# Sequence variation in a nanobody against a putative gamma-glutamylcyclotransferase

The target was a putative gamma-glutamylcyclotransferase from leotiomyceta, possibly a single domain of the protein.

Target sequence: MDSHELSSPSASTELRSPADKMSGQNTCFFYGTLMAPEVFYSVLYGVRIPPKAIRDLHTFTPAILNDHCRHRIRYRDYPAVVPETGYTVRGVYATGLTDDHILKLDRFEGSEYMRVATKVDLMHKVEGREVVREIKDTTVYIFLRHKELDRRSWDFDDFRINKMPMWTRGGLGFGDESRNNSFRND

Starting nanobody, numbered sequentially along the chain: QVQLQESGGGLVQAGGSLRLSCAASGSTGPFYRMGWYRQAPGKQRELVAAITSSGDTEYANSVKGRFTISRDNAANTVYLQMNSLKPEDTAVYYCNVREFNLLGEPYNYWGQGTQVTVSS

This is the structural model for those sequences.
């Protein structure tokens, strides 16, 4: 069946494929907590590990954001990125984001960040070597409160190992975490 | 260890053209990204144009349609063709090249800069 016929005005009885209905055209570059798939899925779908059909709607490619620097934020577990000529930030280019997903991400990031247009270099492996082939237009969350920056770098591995379980356990209202866990102080 | 030799700057009247070049030596290459930045007095250094090893390009909005970046991977050389120059293009232009170091981390090298002056 020709795919352009799916837009026919007489398609009241037609069922859209799951991929078409759930596929998104937006992308974003993530450099912090959203690089963890469990955080990403919790924010977008309310579960840490959604069905494979949902996971397959998204791709994640290592990428470099040029002329920006990643910092710690004072008294926070999550990082900030701000423009800074000559510095680079390694992160992840994510695809398959619907407009609704973007609204959820904007709410998750809150008023401390602004989503801005940017370009990233996509990283690929060719014969075991890292190479950059493509420059992609995308968006990134830029931290607005520069006075709150810490000069120390933010450590994703420390976050993933030591902090992420608290982020996904219902303190943020995400997913399938049980309130029976004793880590919460309320 | 990586050395950058810039050339092609100078004085030109508005509407004129210049071609900058930057040859990189001291690396086995290839640089994953080569480009040009500029800095006018009292302003921050800004990206002008960049090109990847595969030929993908990025331009500052202020130079799109007037400037063209290109590279010769065999010579490890990057070029900037600057047409329809304006007084606002007056700045020191810096070559920048980036490679992955032995640990796979991005690393920058900067040229010494070449002056471009556009008279009205």
């Amino acid at each position: 069946m020709d795919s352009h016929e799916l837009s026919s005005p007489s398609a009241s009885t037609e069922l859209r494929s799951p991929a078409d209905k759930m596929s998104g055209q937006n992308t974003c570059f993530f450099y912090g907590t959203l690089m963890a798939p469990e955080v990403f899925y919790s924010v977008l779908y309310g579960v840490r590990i959604p069905p494979k059909a949902i996971r397959d709607l998204h791709t994640f490619t290592p990428a470099i954001l040029n002329d920006h620097c990643r910092h710690r934020i004072r008294y926070r577990d999550y990082p900030a990125v701000v423009p800074e000529t000559g510095y680079t930030v390694r992160g992840v280019y994510a695809t398959g984001l619907t407009d609704d997903h973007i609204l959820k991400l904007d709410r998750f990031e809150g008023s401390e960040y602004m989503r801005v247009a940017t370009k990233v270099d996509l990283m690929h492996k060719v014969e075991g070597r890292e190479v950059v082939r493509e420059i992609k237009d995308t968006t990134v969350y830029i931290f607005l409160r520069h006075k709150e920056l810490d000069r120390r770098s933010w450590d994703f591995d420390d976050f993933r190992i030591n902090k992420m379980p608290m982020w996904t356990r219902g303190g943020l209202g995400f997913g399938d975490e049980s309130r029976n866990n004793s880590f919460r102080n309320d | 260890q990586v050395q950058l030799q810039e050339s092609g700057g100078g004085l030109v009247q508005a509407g004129g053209s210049l071609r900058l070049s930057c040859a990189a030596s001291g690396s086995t290459g290839p640089f994953y990204r080569m480009g040009w930045y500029r800095q006018a007095p009292g302003k921050q250094r800004e990206l002008v144009a960049a090109i990847t090893s595969s030929g993908d390009t990025e331009y500052a909005n202020s130079v799109k349609g007037r400037f063209t970046i290109s590279r010769d991977n065999a010579a490890n050389t990057v070029y900037l063709q600057m047409n329809s120059l304006k007084p606002e293009d007056t700045a020191v232009y810096y070559c920048n090249v980036r490679e992955f170091n032995l640990l796979g981390e991005p690393y920058n090298y900067w040229g010494q800069g070449t002056q471009v002056t556009v008279s009205s």

The structures and binding outcomes described here were all computed by structure prediction; none was measured.

## 1. Variant D56S/R98F

Two mutations were made in the starting nanobody. In CDR2, Asp56 packed on the target's Glu134 and Ile135 and hydrogen-bonded to the backbone of Ile135. In CDR3, Arg98 packed on and hydrogen-bonded to target Asn66 and formed a salt bridge with target Asp67.

The variant ranked far lower in predicted affinity, and the starting design remained the current lead. No dependable binding arrangement emerged, so the new contacts could not be read. A likely contributor was the loss of positive charge at position 98, since Phe cannot pair with Asp67, but the two mutations were not separated.

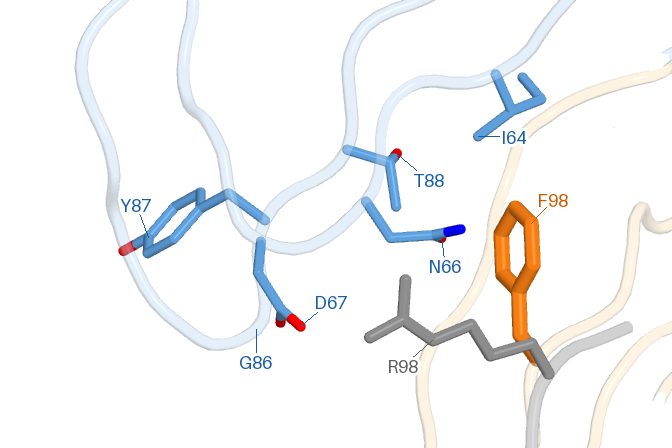
Close-up of R98F, with the old side chain in gray, the new one in orange and target residues, including Asn66 and Asp67, in blue. Dashes in these pictures mark polar contacts in a single prediction; the text goes by what most predictions agree on, which may be fewer bonds.

## 2. Variant P30E/T57A

Pro30 in CDR1 made only slight contact with target Arg129, and Thr57 in CDR2 only slight contact with target Ile135.

This variant was predicted to bind better and became the current lead. Glu30 and Ala57 touched the same target residues as lightly as before. Elsewhere, the binder's Thr52 now also packed on target Arg133, and its Glu58 packed on Ile135 while lying close to the like-charged Asp121 of the target. An acidic residue near Arg129 may have helped through opposite charge, though the contacts do not settle which mutation mattered.

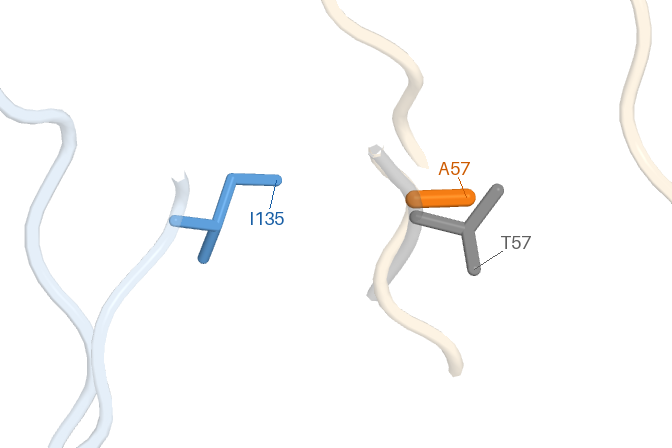
Close-up of T57A beside target Ile135.

## 3. Variant P106I

In CDR3, Pro106 packed on target Ile64 and Arg90. It was replaced alone.

Predicted affinity rose again, and P106I was carried forward in the new current lead. Ile106 kept its packing on Ile64 but no longer touched Arg90. A nonpolar side chain suits Ile64, yet Pro is nonpolar too, so the contacts do not explain the gain.

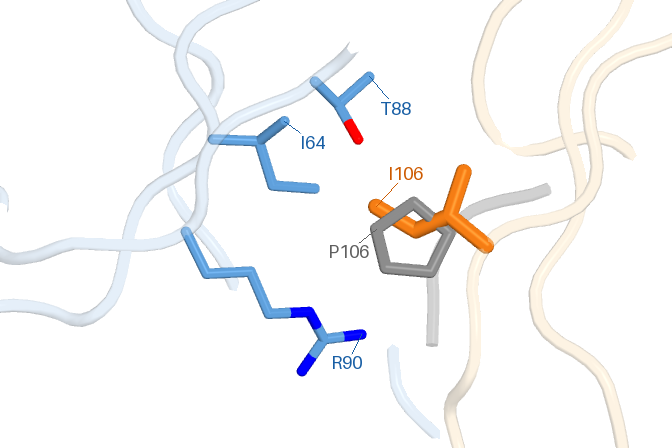
Close-up of P106I, with target Ile64, Thr88 and Arg90.

## 4. Variant Y32E

Tyr32, in CDR1, packed on target Ile64 and Val132. This single mutation put an acid in its place.

The variant was expected to be a weaker binder, and the current lead stood. Glu32 still packed on Val132 but lost Ile64. Nearby, the binder's Arg98 exchanged its salt bridge with target Asp67 for one with Asp121 and no longer packed on Asn66, while the binder's Asn108 lost its hydrogen bond to the backbone of target Gly86. The probable reason is that a charged side chain is poorly suited to the nonpolar surface of Ile64 and Val132.

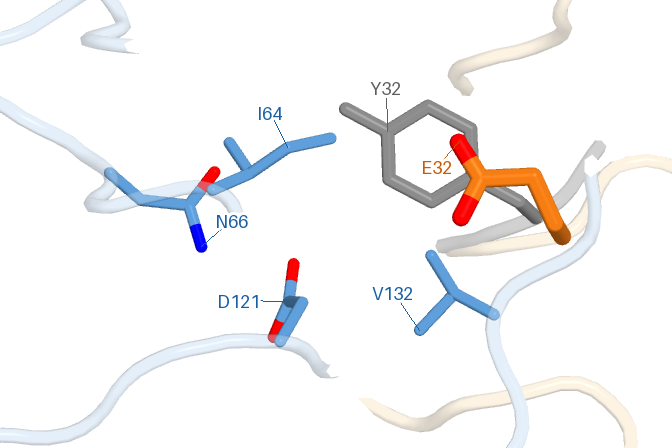
Close-up of Y32E, with target Ile64, Asn66, Asp121 and Val132.

## 5. Variant Y32H/S54Y/F100Y/G104P

Four positions changed together. Tyr32 packed on target Ile64 and Val132. Ser54, in CDR2, packed on target Arg133 and hydrogen-bonded to its backbone. Phe100, in CDR3, packed on target Ile64, Met123, Glu130, Val131 and Val132, and the backbone of Gly104 hydrogen-bonded to target Arg90.

The combination ranked far lower and was not carried forward. His32 packed on Val131 and Val132 but not Ile64. Tyr54 still packed on Arg133 and hydrogen-bonded to it, though no longer to its backbone. Tyr100 kept Ile64 and Val132 and gained a hydrogen bond to target Asp121, but lost its other packing. Pro104 held no steady contact, and losing the link to Arg90 may have contributed; the four effects cannot be separated.

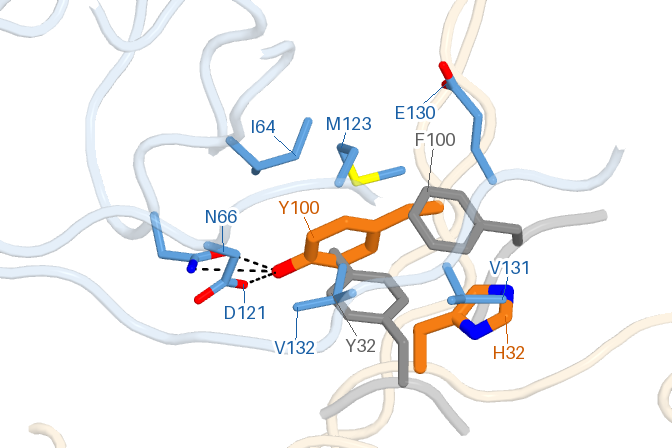
Close-up of F100Y and Y32H, with target residues including Ile64, Asp121, Met123 and Val132.

## 6. Variant S54L/E58L

Both mutations lay in CDR2. Ser54 made the Arg133 contacts already described, while Glu58 packed on target Lys119 and Ile135 and sat near the like-charged Asp121.

Predicted affinity fell sharply, leaving the current lead in place. Leu58 retained its packing on Lys119 and Ile135. Leu54 still packed on Arg133, but its nonpolar side chain could not hydrogen-bond to the backbone there, which may explain part of the fall.

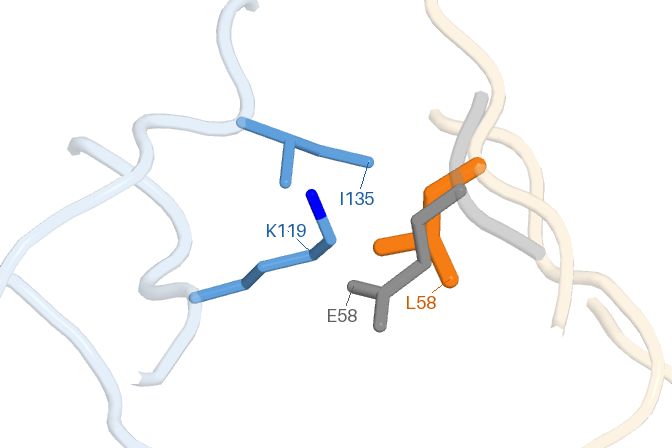
Close-up of E58L, with target Lys119 and Ile135.

## 7. Variant T52I/S53T/Y107L/N108A

In CDR2, Thr52 packed on target Val132, Arg133 and Ile135 and hydrogen-bonded to the backbone of Arg133; Ser53 only grazed Val132. In CDR3, Tyr107 had no steady target contact, and Asn108 hydrogen-bonded to the backbone of target Gly86.

The variant was predicted to bind better, and all four mutations passed into the new current lead. Ile52 gave up the hydrogen bond but packed on Val132, Arg133, Glu134 and Ile135. Thr53, Leu107 and Ala108 had no steady contact, and Glu58 no longer packed on Ile135. The nonpolar match between Ile52 and target Val132 and Ile135 may have outweighed the lost hydrogen bonds, although the mutations were not tested singly.

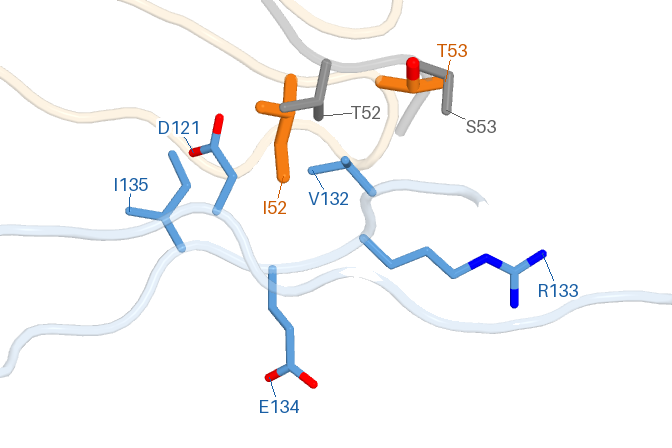
Close-up of T52I and S53T, with target Asp121, Val132, Arg133, Glu134 and Ile135.

## 8. Variant I52F/S54N/A57S/E105S

Three mutations fell in CDR2 and one in CDR3. Ile52 and Ser54 made the contacts given above; Ala57 lightly touched target Ile135, and Glu105 lightly touched target Arg90.

This variant ranked far lower, and the current lead was kept. The model reached no reliable arrangement, so the contacts cannot show which replacement was responsible. The larger, aromatic Phe52 may have fitted less well than Ile.

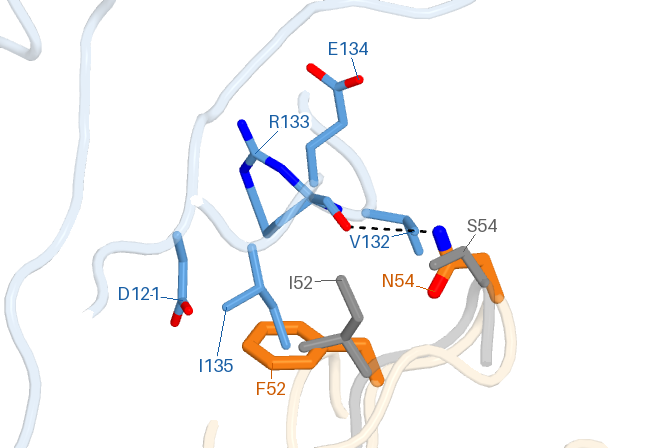
Close-up of I52F and S54N, with target Asp121, Val132, Arg133, Glu134 and Ile135.

## 9. Variant Y32F/E58H/R98N/F100V

Tyr32 packed on target Ile64 and Val132, and Glu58 on Lys119 near Asp121. Arg98 bound target Asn66 and Asp67, and Phe100 packed on target Ile64, Met123 and Val132.

The variant was expected to be a weaker binder than the current lead, which stayed unchanged. Phe32 kept both of its partners and His58 still packed on Lys119. Asn98, however, only grazed Asn66, and Val100 only grazed Arg90 and Met123. The binder's Arg33 also lost its salt bridge with Asp121, and Asp56 its hydrogen bond to the Ile135 backbone. Asn98 is uncharged and could not replace the salt bridge to Asp67, a plausible part of the loss.

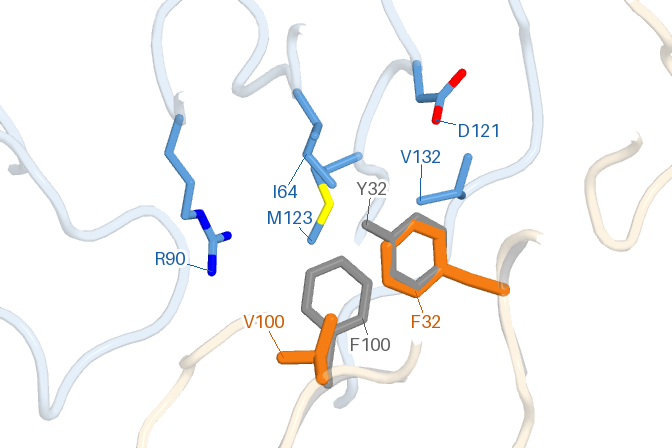
Close-up of F100V and Y32F, with the old binder laid onto the new pose, near target Ile64, Arg90, Asp121, Met123 and Val132.

## 10. Variant D56H

Asp56 was mutated alone. In the current lead it packed on target Ile135 and hydrogen-bonded to that residue's backbone.

Predicted affinity was essentially unchanged, and the current lead was retained. His56 preserved both contacts, which suggests that a polar side chain able to hydrogen-bond mattered more here than negative charge.

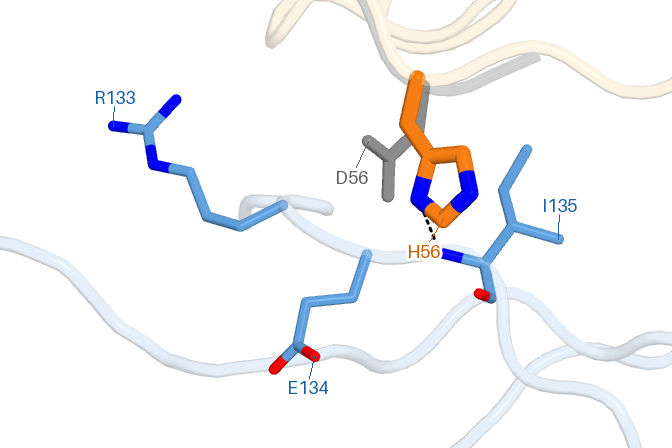
Close-up of D56H, with target Arg133, Glu134 and Ile135.

## 11. Variant I106M

Ile106, which packed on target Ile64, was also replaced alone.

The variant ranked level with the current lead and did not displace it. Met106 packed on Ile64 and additionally on Thr88 and Arg90, but this wider contact brought no clear predicted benefit. Both side chains are nonpolar, which may be why the exchange was tolerated.

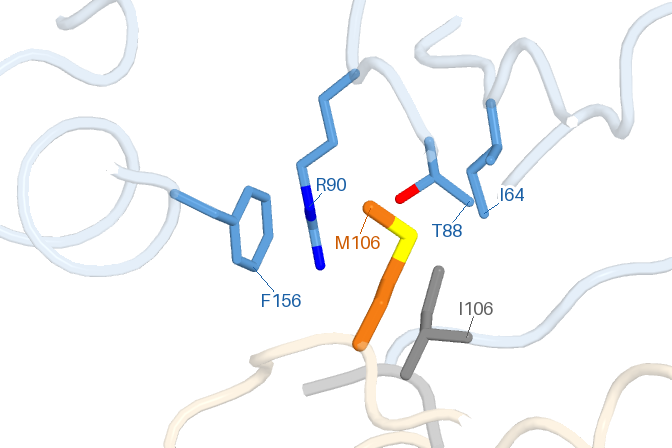
Close-up of I106M, with target Ile64, Thr88, Arg90 and Phe156.

## 12. Variant R33N/I52L/R98Y/G104Y

In CDR1, Arg33 packed on target Asn66 and Asp121 and formed a salt bridge with Asp121. Ile52 packed along target residues 132 to 135, Arg98 bound Asn66 and Asp67, and Gly104 made its backbone hydrogen bond to Arg90.

The variant was predicted to bind far worse, so the current lead remained. No trustworthy arrangement was obtained. Asn33 and Tyr98 are uncharged, so neither could restore the salt bridges to the target's acids, a likely but unisolated cause.

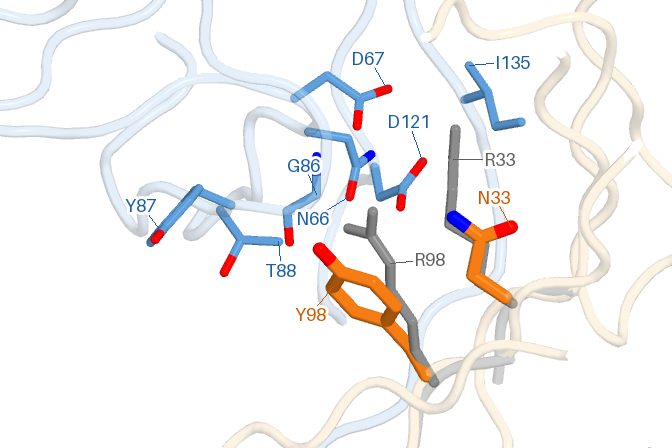
Close-up of R98Y and R33N, with the variant laid onto the earlier design's pose, near target residues including Asn66, Asp67 and Asp121.

## 13. Variant R33K/S54Y/A57W/R98A

Arg33 and Arg98 held the acidic contacts just described, Ser54 hydrogen-bonded to the Arg133 backbone, and Ala57 only brushed target Ile135.

Again the ranking dropped a long way, and the current lead stood. The predicted arrangement was too uncertain to read. Lys33 kept the positive charge, but Ala98 could not, and this may have weakened the pairing with Asp67; Tyr54 and the bulky Trp57 remain possible contributors.

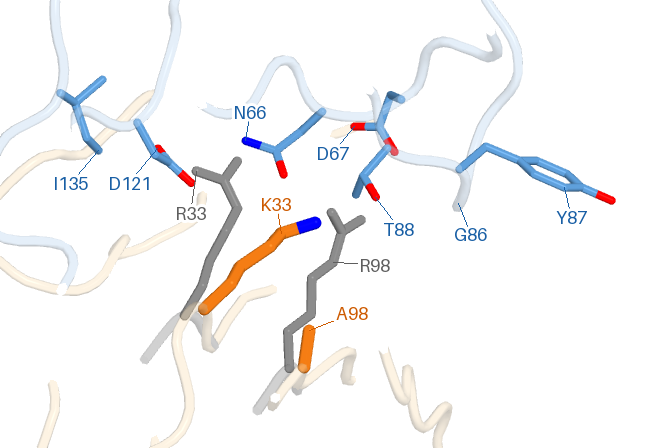
Close-up of R33K and R98A, with the variant laid onto the earlier design's pose, near target residues including Asn66, Asp67 and Asp121.

## 14. Variant I52V/F100A

Ile52 packed on target Val132, Arg133, Glu134 and Ile135, and Phe100 on target Ile64, Met123 and Val132.

Both were shortened, and the variant was expected to be a weaker binder; the current lead was unchanged. Val52 retained only Val132 and Ile135, while Ala100 merely grazed Arg90 and Glu130. The smaller side chains probably left less nonpolar contact, though their shares are unknown.

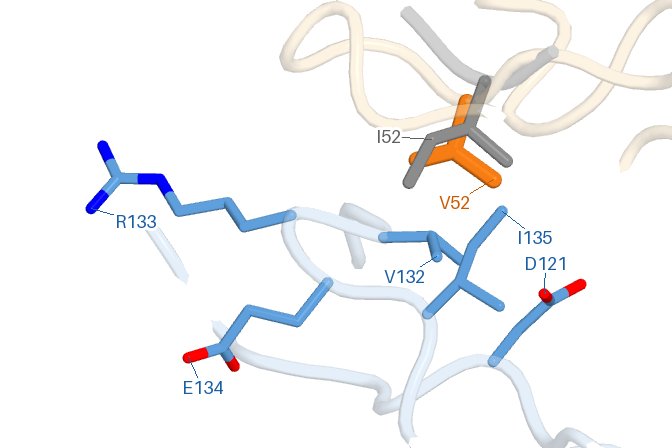
Close-up of I52V, with target Asp121, Val132, Arg133, Glu134 and Ile135.

## 15. Variant F100K/G104D

Phe100 had the same nonpolar contacts, and Gly104 the backbone hydrogen bond to target Arg90.

Predicted affinity stayed about level, and the current lead was kept. Lys100 lost the packing and lay near the like-charged Arg90, but hydrogen-bonded to the backbone of target Glu130. Asp104 kept the backbone hydrogen bond and added a salt bridge with Arg90. Ser54 no longer packed on Arg133. The new opposite-charge pair may have offset the lost packing.

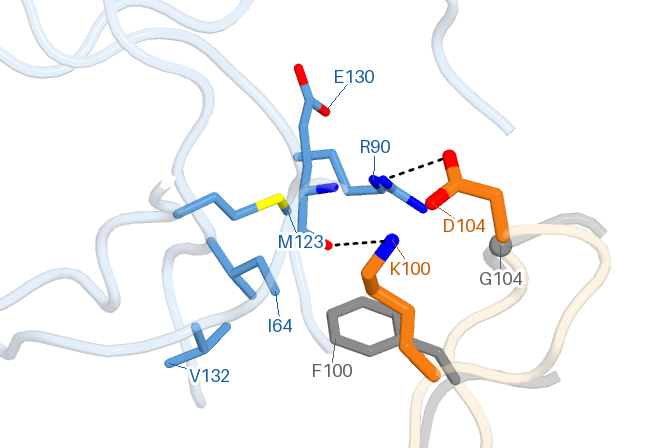
Close-up of F100K and G104D, with target Ile64, Arg90, Met123, Glu130 and Val132.

## 16. Variant S54D/D56S/R98I/G104D

Ser54 and Asp56 hydrogen-bonded to the backbones of target Arg133 and Ile135 respectively, Arg98 bound Asn66 and Asp67, and Gly104 bound Arg90 through its backbone.

The variant ranked far lower and was not adopted. Asp104 again formed its salt bridge with Arg90, but Asp54 and Ser56 kept only packing, Ile98 merely grazed Asn66 and Thr88, and Phe100 lost Val132. Nonpolar Ile98 could not pair with Asp67, which probably contributed alongside the lost CDR2 hydrogen bonds.

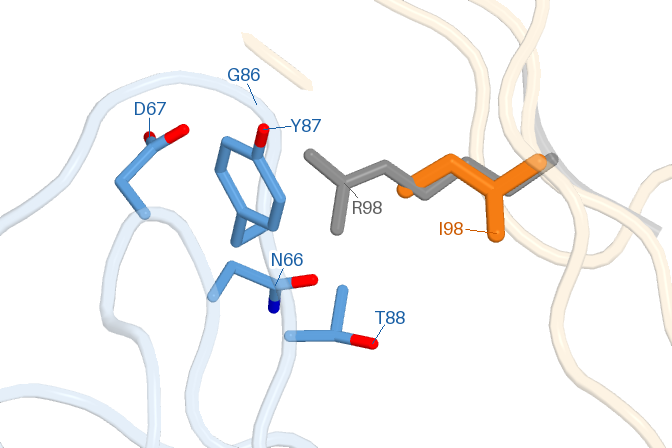
Close-up of R98I, with target Asn66, Asp67, Gly86, Tyr87 and Thr88.

## The best design and what the target favors

The best design overall was the lead established by T52I/S53T/Y107L/N108A, which also carried P30E, T57A and P106I. It ranked far higher than the starting nanobody in predicted affinity, with a confidently modelled interface.

Final sequence: QVQLQESGGGLVQAGGSLRLSCAASGSTGEFYRMGWYRQAPGKQRELVAAIITSGDAEYANSVKGRFTISRDNAANTVYLQMNSLKPEDTAVYYCNVREFNLLGEILAYWGQGTQVTVSS

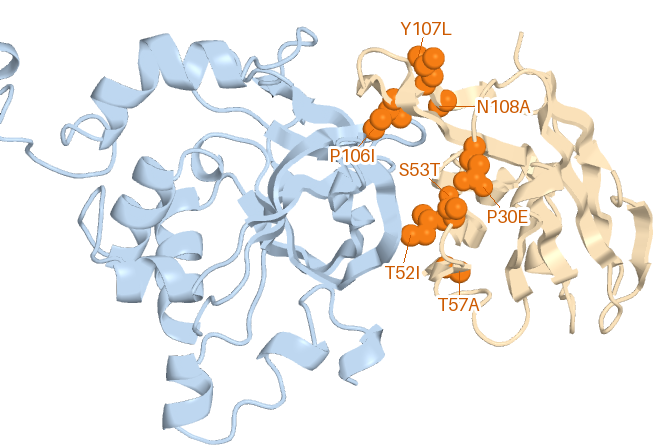
The whole final complex, with the target in pale blue, the binder in pale orange and the side chains that differ from the start as orange spheres.

The predictions favored a binder that combined nonpolar packing with well-placed charge. Against target Ile64, Met123 and Val132, Tyr32 and Phe100 supplied aromatic side chains. An acid at position 32 was unfavorable on its own; position 100 was less strict, since Lys held level when paired with G104D. Position 52 appeared to favor Ile: Phe, Leu and Val all occurred in weaker combinations. At position 106, Ile improved on Pro, and Met did equally well.

Beside target Asn66, Asp67 and Asp121, the predictions favored keeping Arg33 and Arg98. Every variant that replaced either one ranked lower, but always with other changes present. In CDR2, Ser54 was best left small and able to hydrogen-bond to the Arg133 backbone, with the same caution, while position 56 accepted Asp or His. Near target Arg90, Gly104 could become Asp without evident penalty in one pairing, whereas Pro104 and Tyr104 appeared only in much weaker combinations. The predictions therefore advise against removing positive charge beside the target's acids, placing an acid against its nonpolar patch, or altering several contact residues at once.